# Variants of a minibinder against Kaistia 7,8-dihydroneopterin aldolase

The target was 7,8-dihydroneopterin aldolase from Kaistia.

Target sequence: MTDRIFINDLRFFGFHGVLPEEAVLGQRFRVDITAELDLAEAGRTDDLTKTVHYGEMAVLIEEIGRTHRYKLIEALAEAIAKAVFETYPPVERLTVRVTKPEAPVPLATGVISIEIERERPRD

Starting binder sequence: MSEKERKLVELLKRIDMSDVRSIVELLKSIEPAKSLEEMQRKVAEYPRARRYFIWTLAELRKLNIKLSPREIREVAEEVVELARRQ

Here is the predicted structure of the unmutated complex.
Amino acid sequence: MTDRIFINDLRFFGFHGVLPEEAVLGQRFRVDITAELDLAEAGRTDDLTKTVHYGEMAVLIEEIGRTHRYKLIEALAEAIAKAVFETYPPVERLTVRVTKPEAPVPLATGVISIEIERERPRD
Amino acid sequence: MSEKERKLVELLKRIDMSDVRSIVELLKSIEPAKSLEEMQRKVAEYPRARRYFIWTLAELRKLNIKLSPREIREVAEEVVELARRQ
Repeated sequence: MTDRIFINDLRFFGFHGVLPEEAVLGQRFRVDITAELDLAEAGRTDDLTKTVHYGEMAVLIEEIGRTHRYKLIEALAEAIAKAVFETYPPVERLTVRVTKPEAPVPLATGVISIEIERERPRD
Repeated sequence: MSEKERKLVELLKRIDMSDVRSIVELLKSIEPAKSLEEMQRKVAEYPRARRYFIWTLAELRKLNIKLSPREIREVAEEVVELARRQ
């Protein structure tokens, strides 16, 4: 099964980072996610109960990014994955990429991202 | 010029002068802010300056150097001015 919902280029201002100065001043972040689930029945039946509300999912992810505070963007990605699996039972697998385009390093170029891939936890 | 200020000059010279200029503009924008929230909103509007300002503040902290935002702005202005004359 490889049906996917993509929510790309979610941007928010957040206060994640290991530096105390990042926690105070903040920076922009980008999140991209790929949610894997079966969309065949929703597509055949035009029944919104057979899919997930991806607009609501985007809002949930943006809210987590904007309001939570983590030292590591890996931890932000884990929190996003946990929230998506808890909120949207049909999602079986999730890829979460978090990007810090403005990481505070003295370099003119380079963009830092991490990406995790998680399957729905088993009971 | 104090020893603290000389260290800041060394840090700022590692940054392109156009970015040091944008730190000056950021600091001018936030000087009249009356609250942390107002300062944060203004800082959010200067993404390049914010990036290097955060780096500069972190480096000063690691060196145990305490300079006010006004003092940082004044040194940065001097660095930009000296570079322009060369």

All structures and outcomes here were predicted by computer, and none was verified experimentally.

## Proline 47 to aspartate and isoleucine 54 to valine

Both mutations lay in the binder's fourth helix. Pro47 grazed target Arg28 and Glu102, while Ile54 nestled among target Glu21, Glu22, Leu25 and Pro104. With the pair introduced, the predicted verdict was severely impaired binding relative to the starting design, which remained the incumbent.

No reliable bound arrangement emerged. Valine may have underfilled the space around position 54, but the new charge at 47 could equally have been responsible.

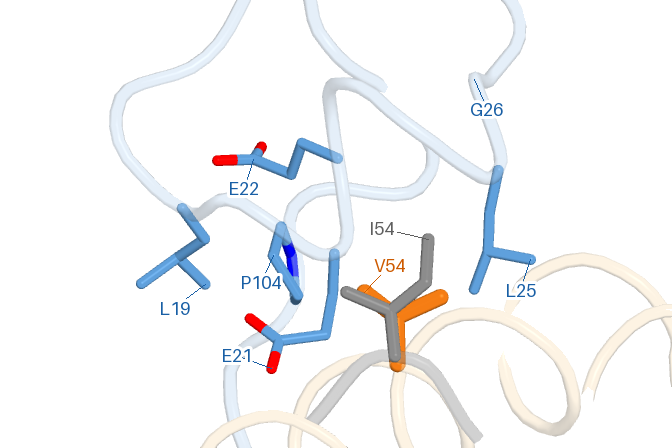
Isoleucine 54 to valine, with the old side chain in gray, the new in orange, and target residues including Glu21, Glu22, Leu25 and Pro104 in blue. Here and below, any dashes link polar atoms that lie close in one sampled model; some don't hold up in repeat predictions, and the text doesn't count them.

## Arginine 14 to lysine and alanine 58 to glycine

Arg14, in the binder's first helix, brushed target Pro106, and Ala58, in the fourth, rested against target Leu19. Binding was modelled for the double mutation, which hurt it.

Lys14 had no lasting target contact, and Gly58 only skimmed target Glu21. Losing alanine's methyl group plausibly cost both packing and helix stability, although the mutations were not tested separately.

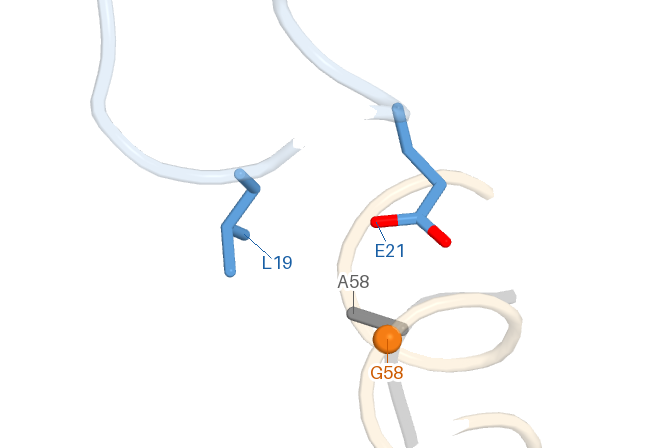
Alanine 58 to glycine, beside target Leu19 and Glu21.

## Arginine 51 to lysine

In the binder's fourth helix, Arg51 lay against target Glu102 and Ala103 and hydrogen-bonded to the backbone of Ala103 and Leu107. Due to its replacement by lysine, the predicted interaction was reinforced, and this variant became the incumbent.

Lys51 kept the Glu102 packing and the Leu107 bond but let go of Ala103. The contacts alone did not explain the gain; perhaps a slimmer positive side chain fitted this target loop more comfortably.

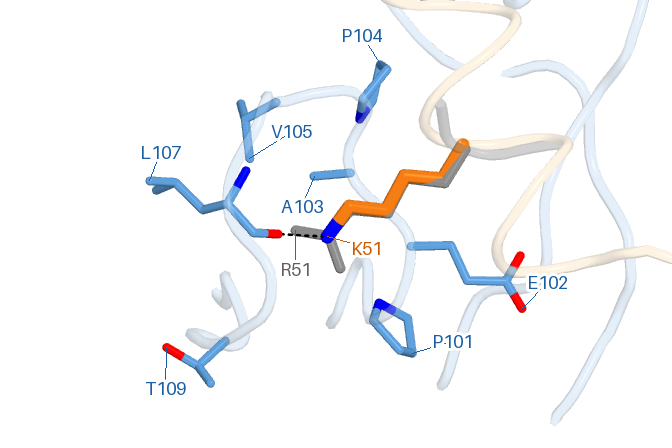
Arginine 51 to lysine, with target residues including Glu102, Ala103 and Leu107.

## Arginine 14 to aspartate

This mutation reversed the charge of binder Arg14, which made only glancing contact with target Pro106. The computed call against the incumbent: far worse.

The binder could no longer be placed with confidence. So light a contact hardly accounted for that, suggesting that the charge mattered to the binder's own fold or to longer-range electrostatics.

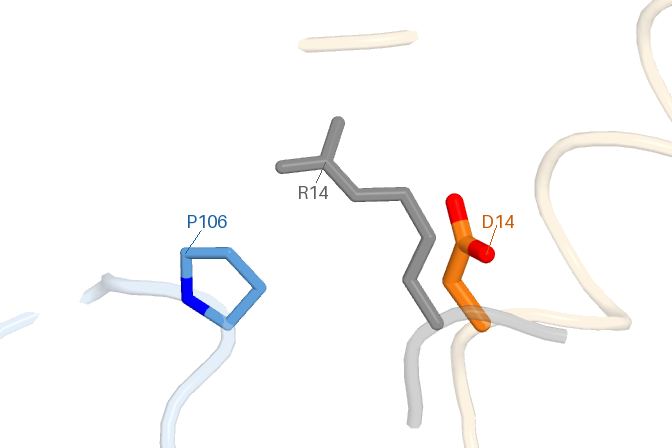
Arginine 14 to aspartate, near target Pro106.

## Lysine 51 to leucine

Leucine replaced binder Lys51, which leaned on target Glu102 and bonded to the backbone of Leu107. For this variant, the expected strength of binding shrank sharply.

The prediction yielded no trustworthy complex. Leucine's side chain has neither a charge nor a hydrogen bond donor, which probably left it poorly matched to an acidic residue and exposed backbone.

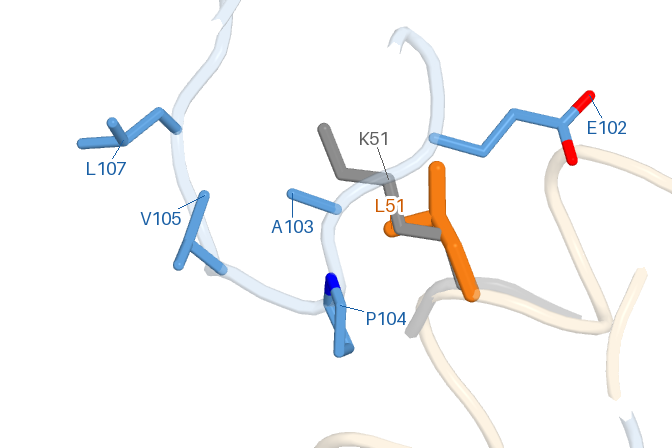
Lysine 51 to leucine, facing target Glu102 through Val105 and Leu107.

## Lysine 51 to valine

The same binder lysine, partner to target Glu102 and Leu107, became a short, branched valine. Carrying it, the design was predicted to be a much weaker binder than the incumbent.

Val51 still touched Glu102, but the Leu107 bond vanished. Binder Pro47, Tyr52 and Trp55 also lost their packing against target Arg28, Pro106 and Val105, respectively. A long hydrogen bond donor at 51 apparently helped seat the surrounding helix.

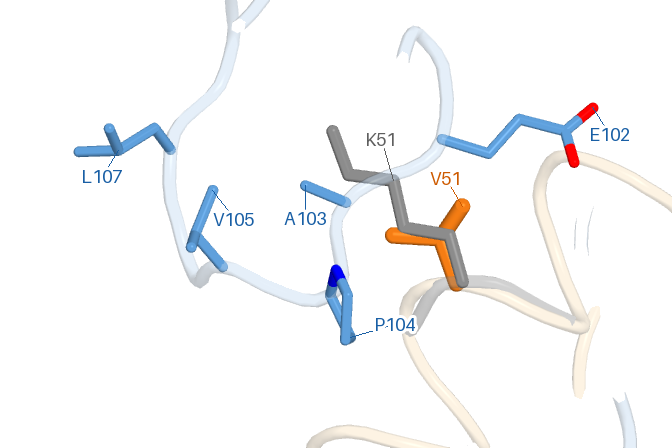
Lysine 51 to valine, with target residues including Glu102 and Leu107.

## Arginine 50 to tryptophan

Arg50, in the binder's fourth helix, touched target Phe13, bonded to the Gly26 backbone and formed a salt bridge with Glu102, while sitting near the like charge of Arg28. With tryptophan introduced, the predicted verdict was essentially no change, and the incumbent stayed.

Trp50 kept the Gly26 bond and settled against target Leu25. Binder Met39 and Val43 left Leu25, and Gln40 lost its bond to target Val24. Instead, Gln40 and Val43 met target Phe13, with Val43 also reaching Arg28. These gains, plus relief from charge repulsion, may have offset the lost contacts and salt bridge.

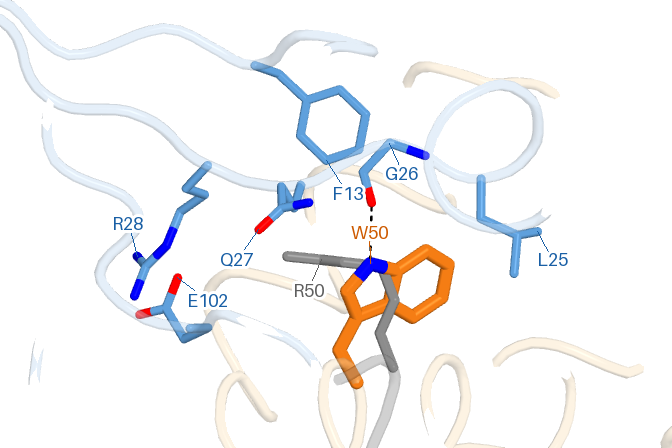
Arginine 50 to tryptophan, among target Phe13, Leu25 through Arg28, and Glu102.

## Proline 47 to tyrosine and leucine 57 to lysine

In the incumbent's fourth helix, Pro47 pressed against target Arg28 and Leu57 against target Glu21. Binding was computed for the two mutations together, and they hurt it badly.

No dependable docking was found. Tyrosine may have been too bulky, or lysine a poor substitute for leucine's packing despite the nearby acid, but neither effect was isolated.

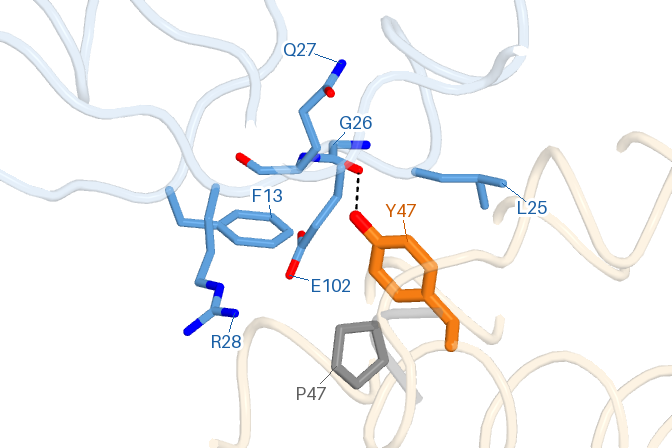
Proline 47 to tyrosine, with target residues including Phe13, Arg28 and Glu102.

## Tryptophan 55 to leucine

Trp55, in the binder's fourth helix, spread across target Pro104, Val105 and Pro106. Due to the switch to leucine, the modelled interaction was severely undermined.

The binder's position became uncertain. Leucine is also hydrophobic, so this proline-rich stretch likely needed the broad, flat surface of an aromatic ring.

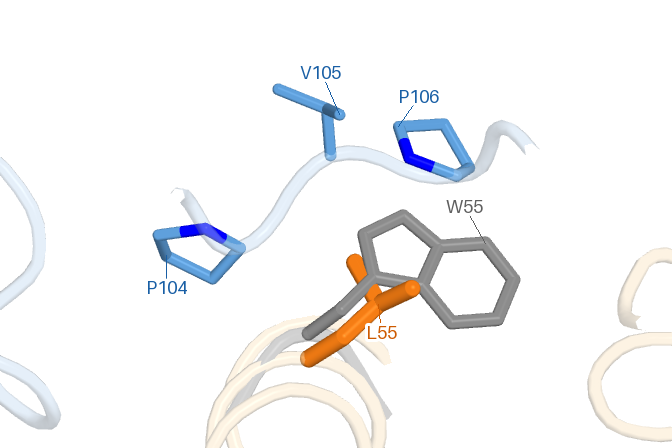
Tryptophan 55 to leucine, beside target Pro104, Val105 and Pro106.

## Arginine 48 to leucine and arginine 61 to glutamate

Both arginines belonged to the binder's fourth helix. Arg48 just reached target Ala108, while Arg61 lay on target Pro20 and formed a salt bridge with Glu21. The predicted call for the pair: far worse.

There was no convincing complex to inspect. Glutamate at 61 would be expected to repel Glu21, though the loss of Arg48 may have contributed too.

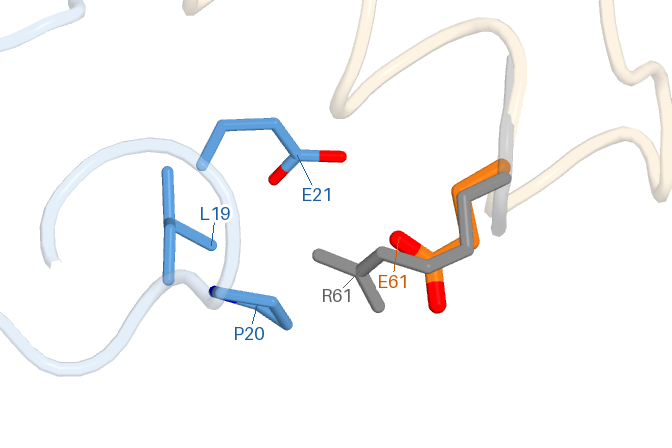
Arginine 61 to glutamate, near target Leu19, Pro20 and Glu21.

## Alanine 58 to lysine

Binder Ala58, whose methyl group met target Leu19, became a long, charged lysine. For this variant, the predicted strength of binding fell below the incumbent's.

Lys58 still contacted Leu19, so no lost contact explained the decline. A flexible, charged side chain may simply have been costly to hold beside a hydrophobic one.

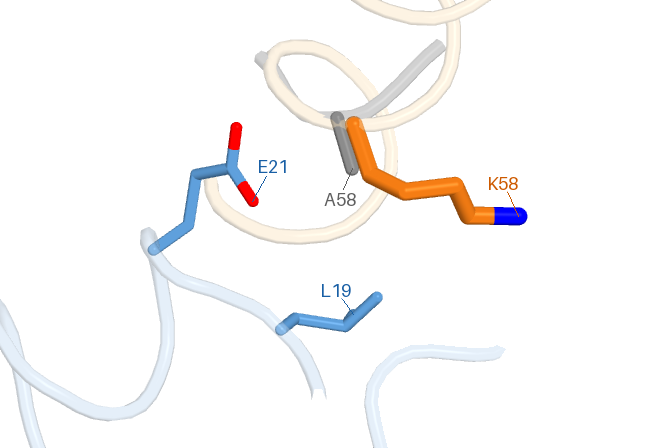
Alanine 58 to lysine, with target Leu19 and Glu21.

## Alanine 58 to serine

Serine added just a hydroxyl to the same binder alanine, next to target Leu19. Carrying it, the design was expected to bind about as well as the incumbent, which was retained.

Ser58 preserved the Leu19 contact. Alongside the lysine and glycine variants, this suggested that a small side chain suited the position and a little polarity was tolerable.

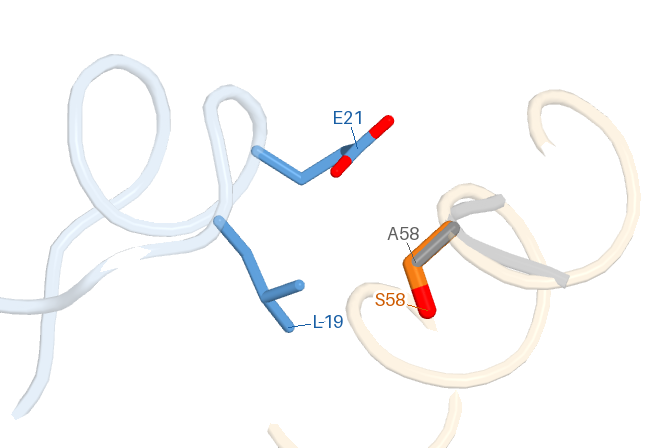
Alanine 58 to serine, next to target Leu19 and Glu21.

## Glutamine 40 to leucine

Gln40, in the binder's third helix, hydrogen-bonded to the backbone of target Val24. With leucine in its place, the computed verdict for binding was a large impairment.

Leu40 gave up that bond and lodged against target Leu25. Binder Met39 and Val43 lost their own hold on Leu25, and binder Leu57 parted from target Glu21. The glutamine had probably helped align the helices in a way that a nonpolar contact could not.

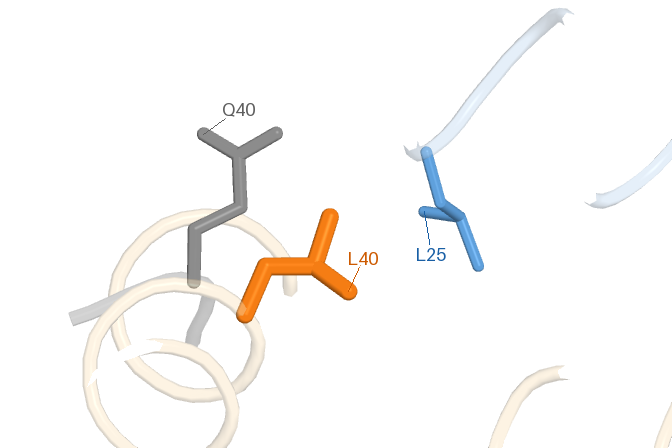
Glutamine 40 to leucine near target Leu25, with the old binder superimposed on the new pose.

## Methionine 39 to leucine and proline 47 to aspartate

Met39, in the binder's third helix, touched target Leu25, and binder Pro47 sat against target Arg28. Binding was modelled for this combination, which harmed it greatly.

No credible placement resulted. Every variant that replaced Pro47 had fared very poorly, hinting that its compact, rigid ring mattered, but each also carried a second mutation.

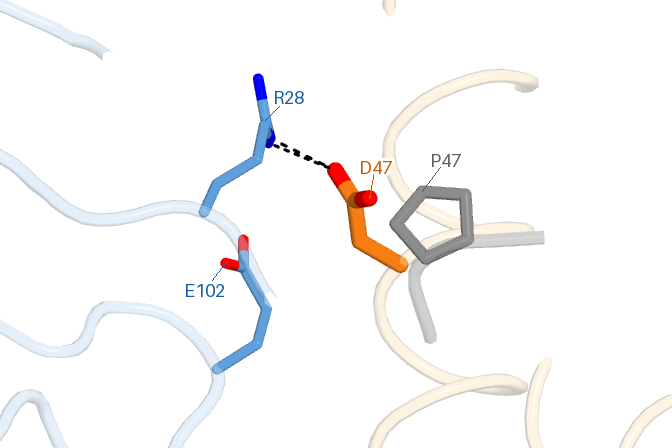
Proline 47 to aspartate, beside target Arg28 and Glu102.

## Aspartate 16 to glutamate and isoleucine 23 to leucine

Asp16 lay in a binder loop and Ile23 in the second helix, neither in sustained contact with the target. Due to these two mutations, the predicted interaction was strengthened, and both joined Lys51 in the incumbent.

Glu16 lightly touched target Ala108, while Leu23 still made no regular contact. Binder Pro47 lost its packing against target Arg28, and binder Arg50 its bond to target Gly26. These changes did not readily explain the improvement. Glutamate's longer reach or altered packing within the binder might have helped.

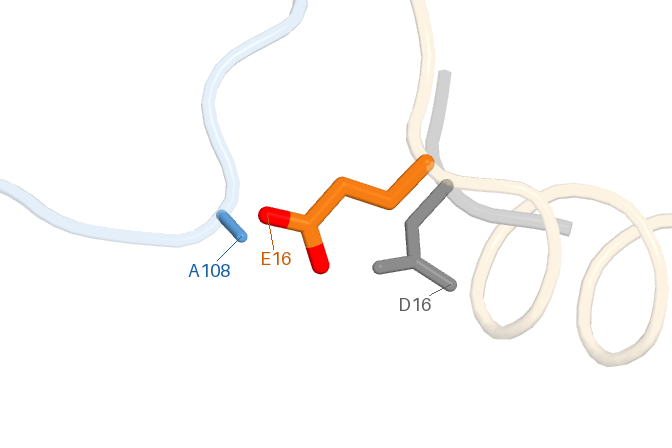
Aspartate 16 to glutamate, near target Ala108.

## Arginine 50 to asparagine

Binder Arg50 now rested on target Phe13 and paired with Glu102, still close to the target's positive Arg28. For the asparagine variant, the predicted strength of binding grew, making it the new incumbent.

Asn50 surrendered those contacts but restored the hydrogen bond to the target's Gly26 backbone. Binder Glu16, Gln40 and Ala44 gained packing against target Ala108, Phe15 and Phe13, respectively, while binder Tyr52 lost packing against target Leu107 and a bond to the Ala108 backbone. Tryptophan had also removed the charge without a net benefit, albeit in an earlier incumbent, so asparagine's smaller size probably mattered.

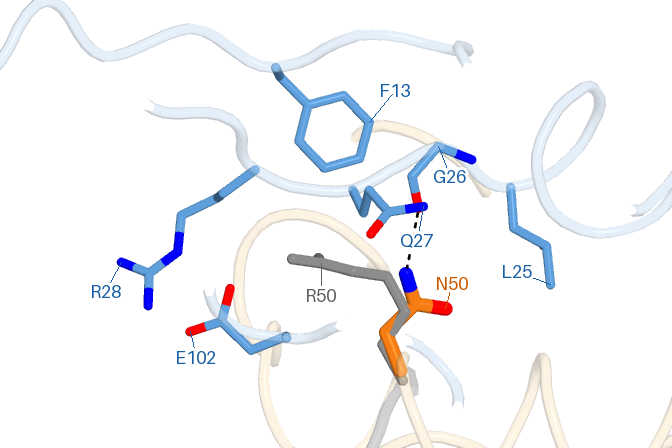
Arginine 50 to asparagine, with target residues including Phe13, Gly26, Arg28 and Glu102.

## Lysine 51 to tyrosine and arginine 61 to tyrosine

Binder Lys51 contacted target Glu102 and Ala103 and bonded to the Leu107 backbone, while binder Arg61 engaged target Pro20 and Glu21. Carrying tyrosine at both positions, the design was predicted to bind far more weakly than the incumbent.

Its bound orientation was left unresolved. Removing positive charges beside target glutamates was a plausible cause, as was the added ring bulk, but the blame could not be divided between the positions.

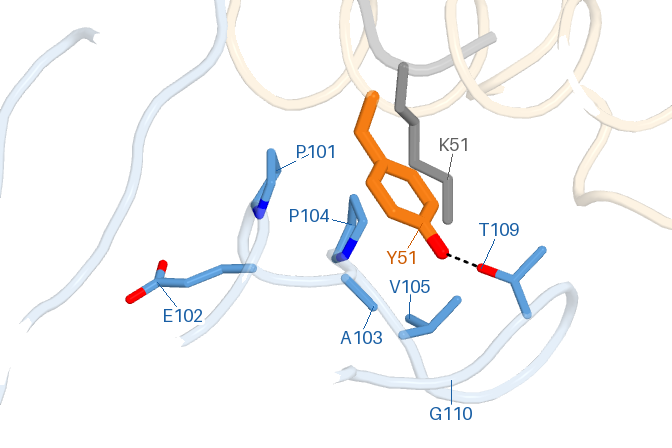
Lysine 51 to tyrosine, with target residues including Glu102, Ala103 and Pro104.

## The final design and what the target favored

The best design combined aspartate 16 to glutamate, isoleucine 23 to leucine, arginine 50 to asparagine and arginine 51 to lysine. Its predicted binding ranked far above that of the start, and its interface was modelled with confidence.

Final binder sequence: MSEKERKLVELLKRIEMSDVRSLVELLKSIEPAKSLEEMQRKVAEYPRANKYFIWTLAELRKLNIKLSPREIREVAEEVVELARRQ

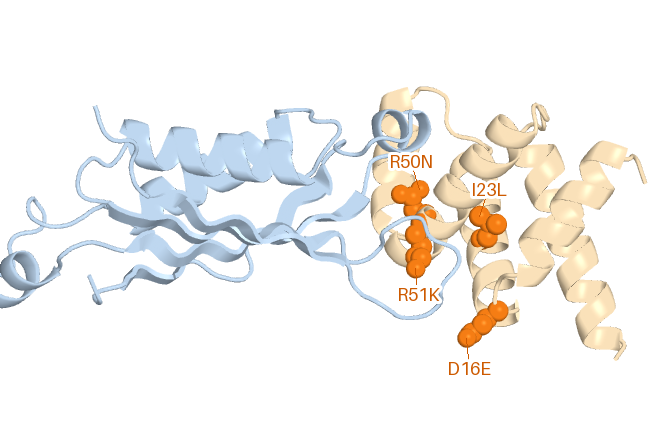
The whole final complex, with the target in pale blue, the binder in pale orange and the side chains that differ from the start as orange spheres.

The predictions favored a binder whose fourth helix laid nonpolar side chains across two target loops. Binder Trp55 covered target Pro104 through Pro106, helped by Tyr52, and a broad aromatic appeared important at 55. Binder Ile54 bridged target Leu25 and Pro104, with binder Met39 and Phe53 also gathering around Leu25. Opposite target Leu19, position 58 did best with a small alanine or serine.

They also favored hydrogen bonds to the target's backbone: from binder Gln40 to Val24, from a compact, neutral Asn50 to Gly26, and from a long, positive Lys51 to Leu107. Binder Pro47, Arg48, Ile54, Leu57 and Arg61, the last paired with target Glu21, looked worth keeping, as did Glu16 and Leu23, though all were changed only in pairs.

The choices to avoid, on these predictions, were hydrophobic replacements at binder positions 40 and 51, a smaller aliphatic residue at 55, a long charged one at 58, and a negative charge at 14.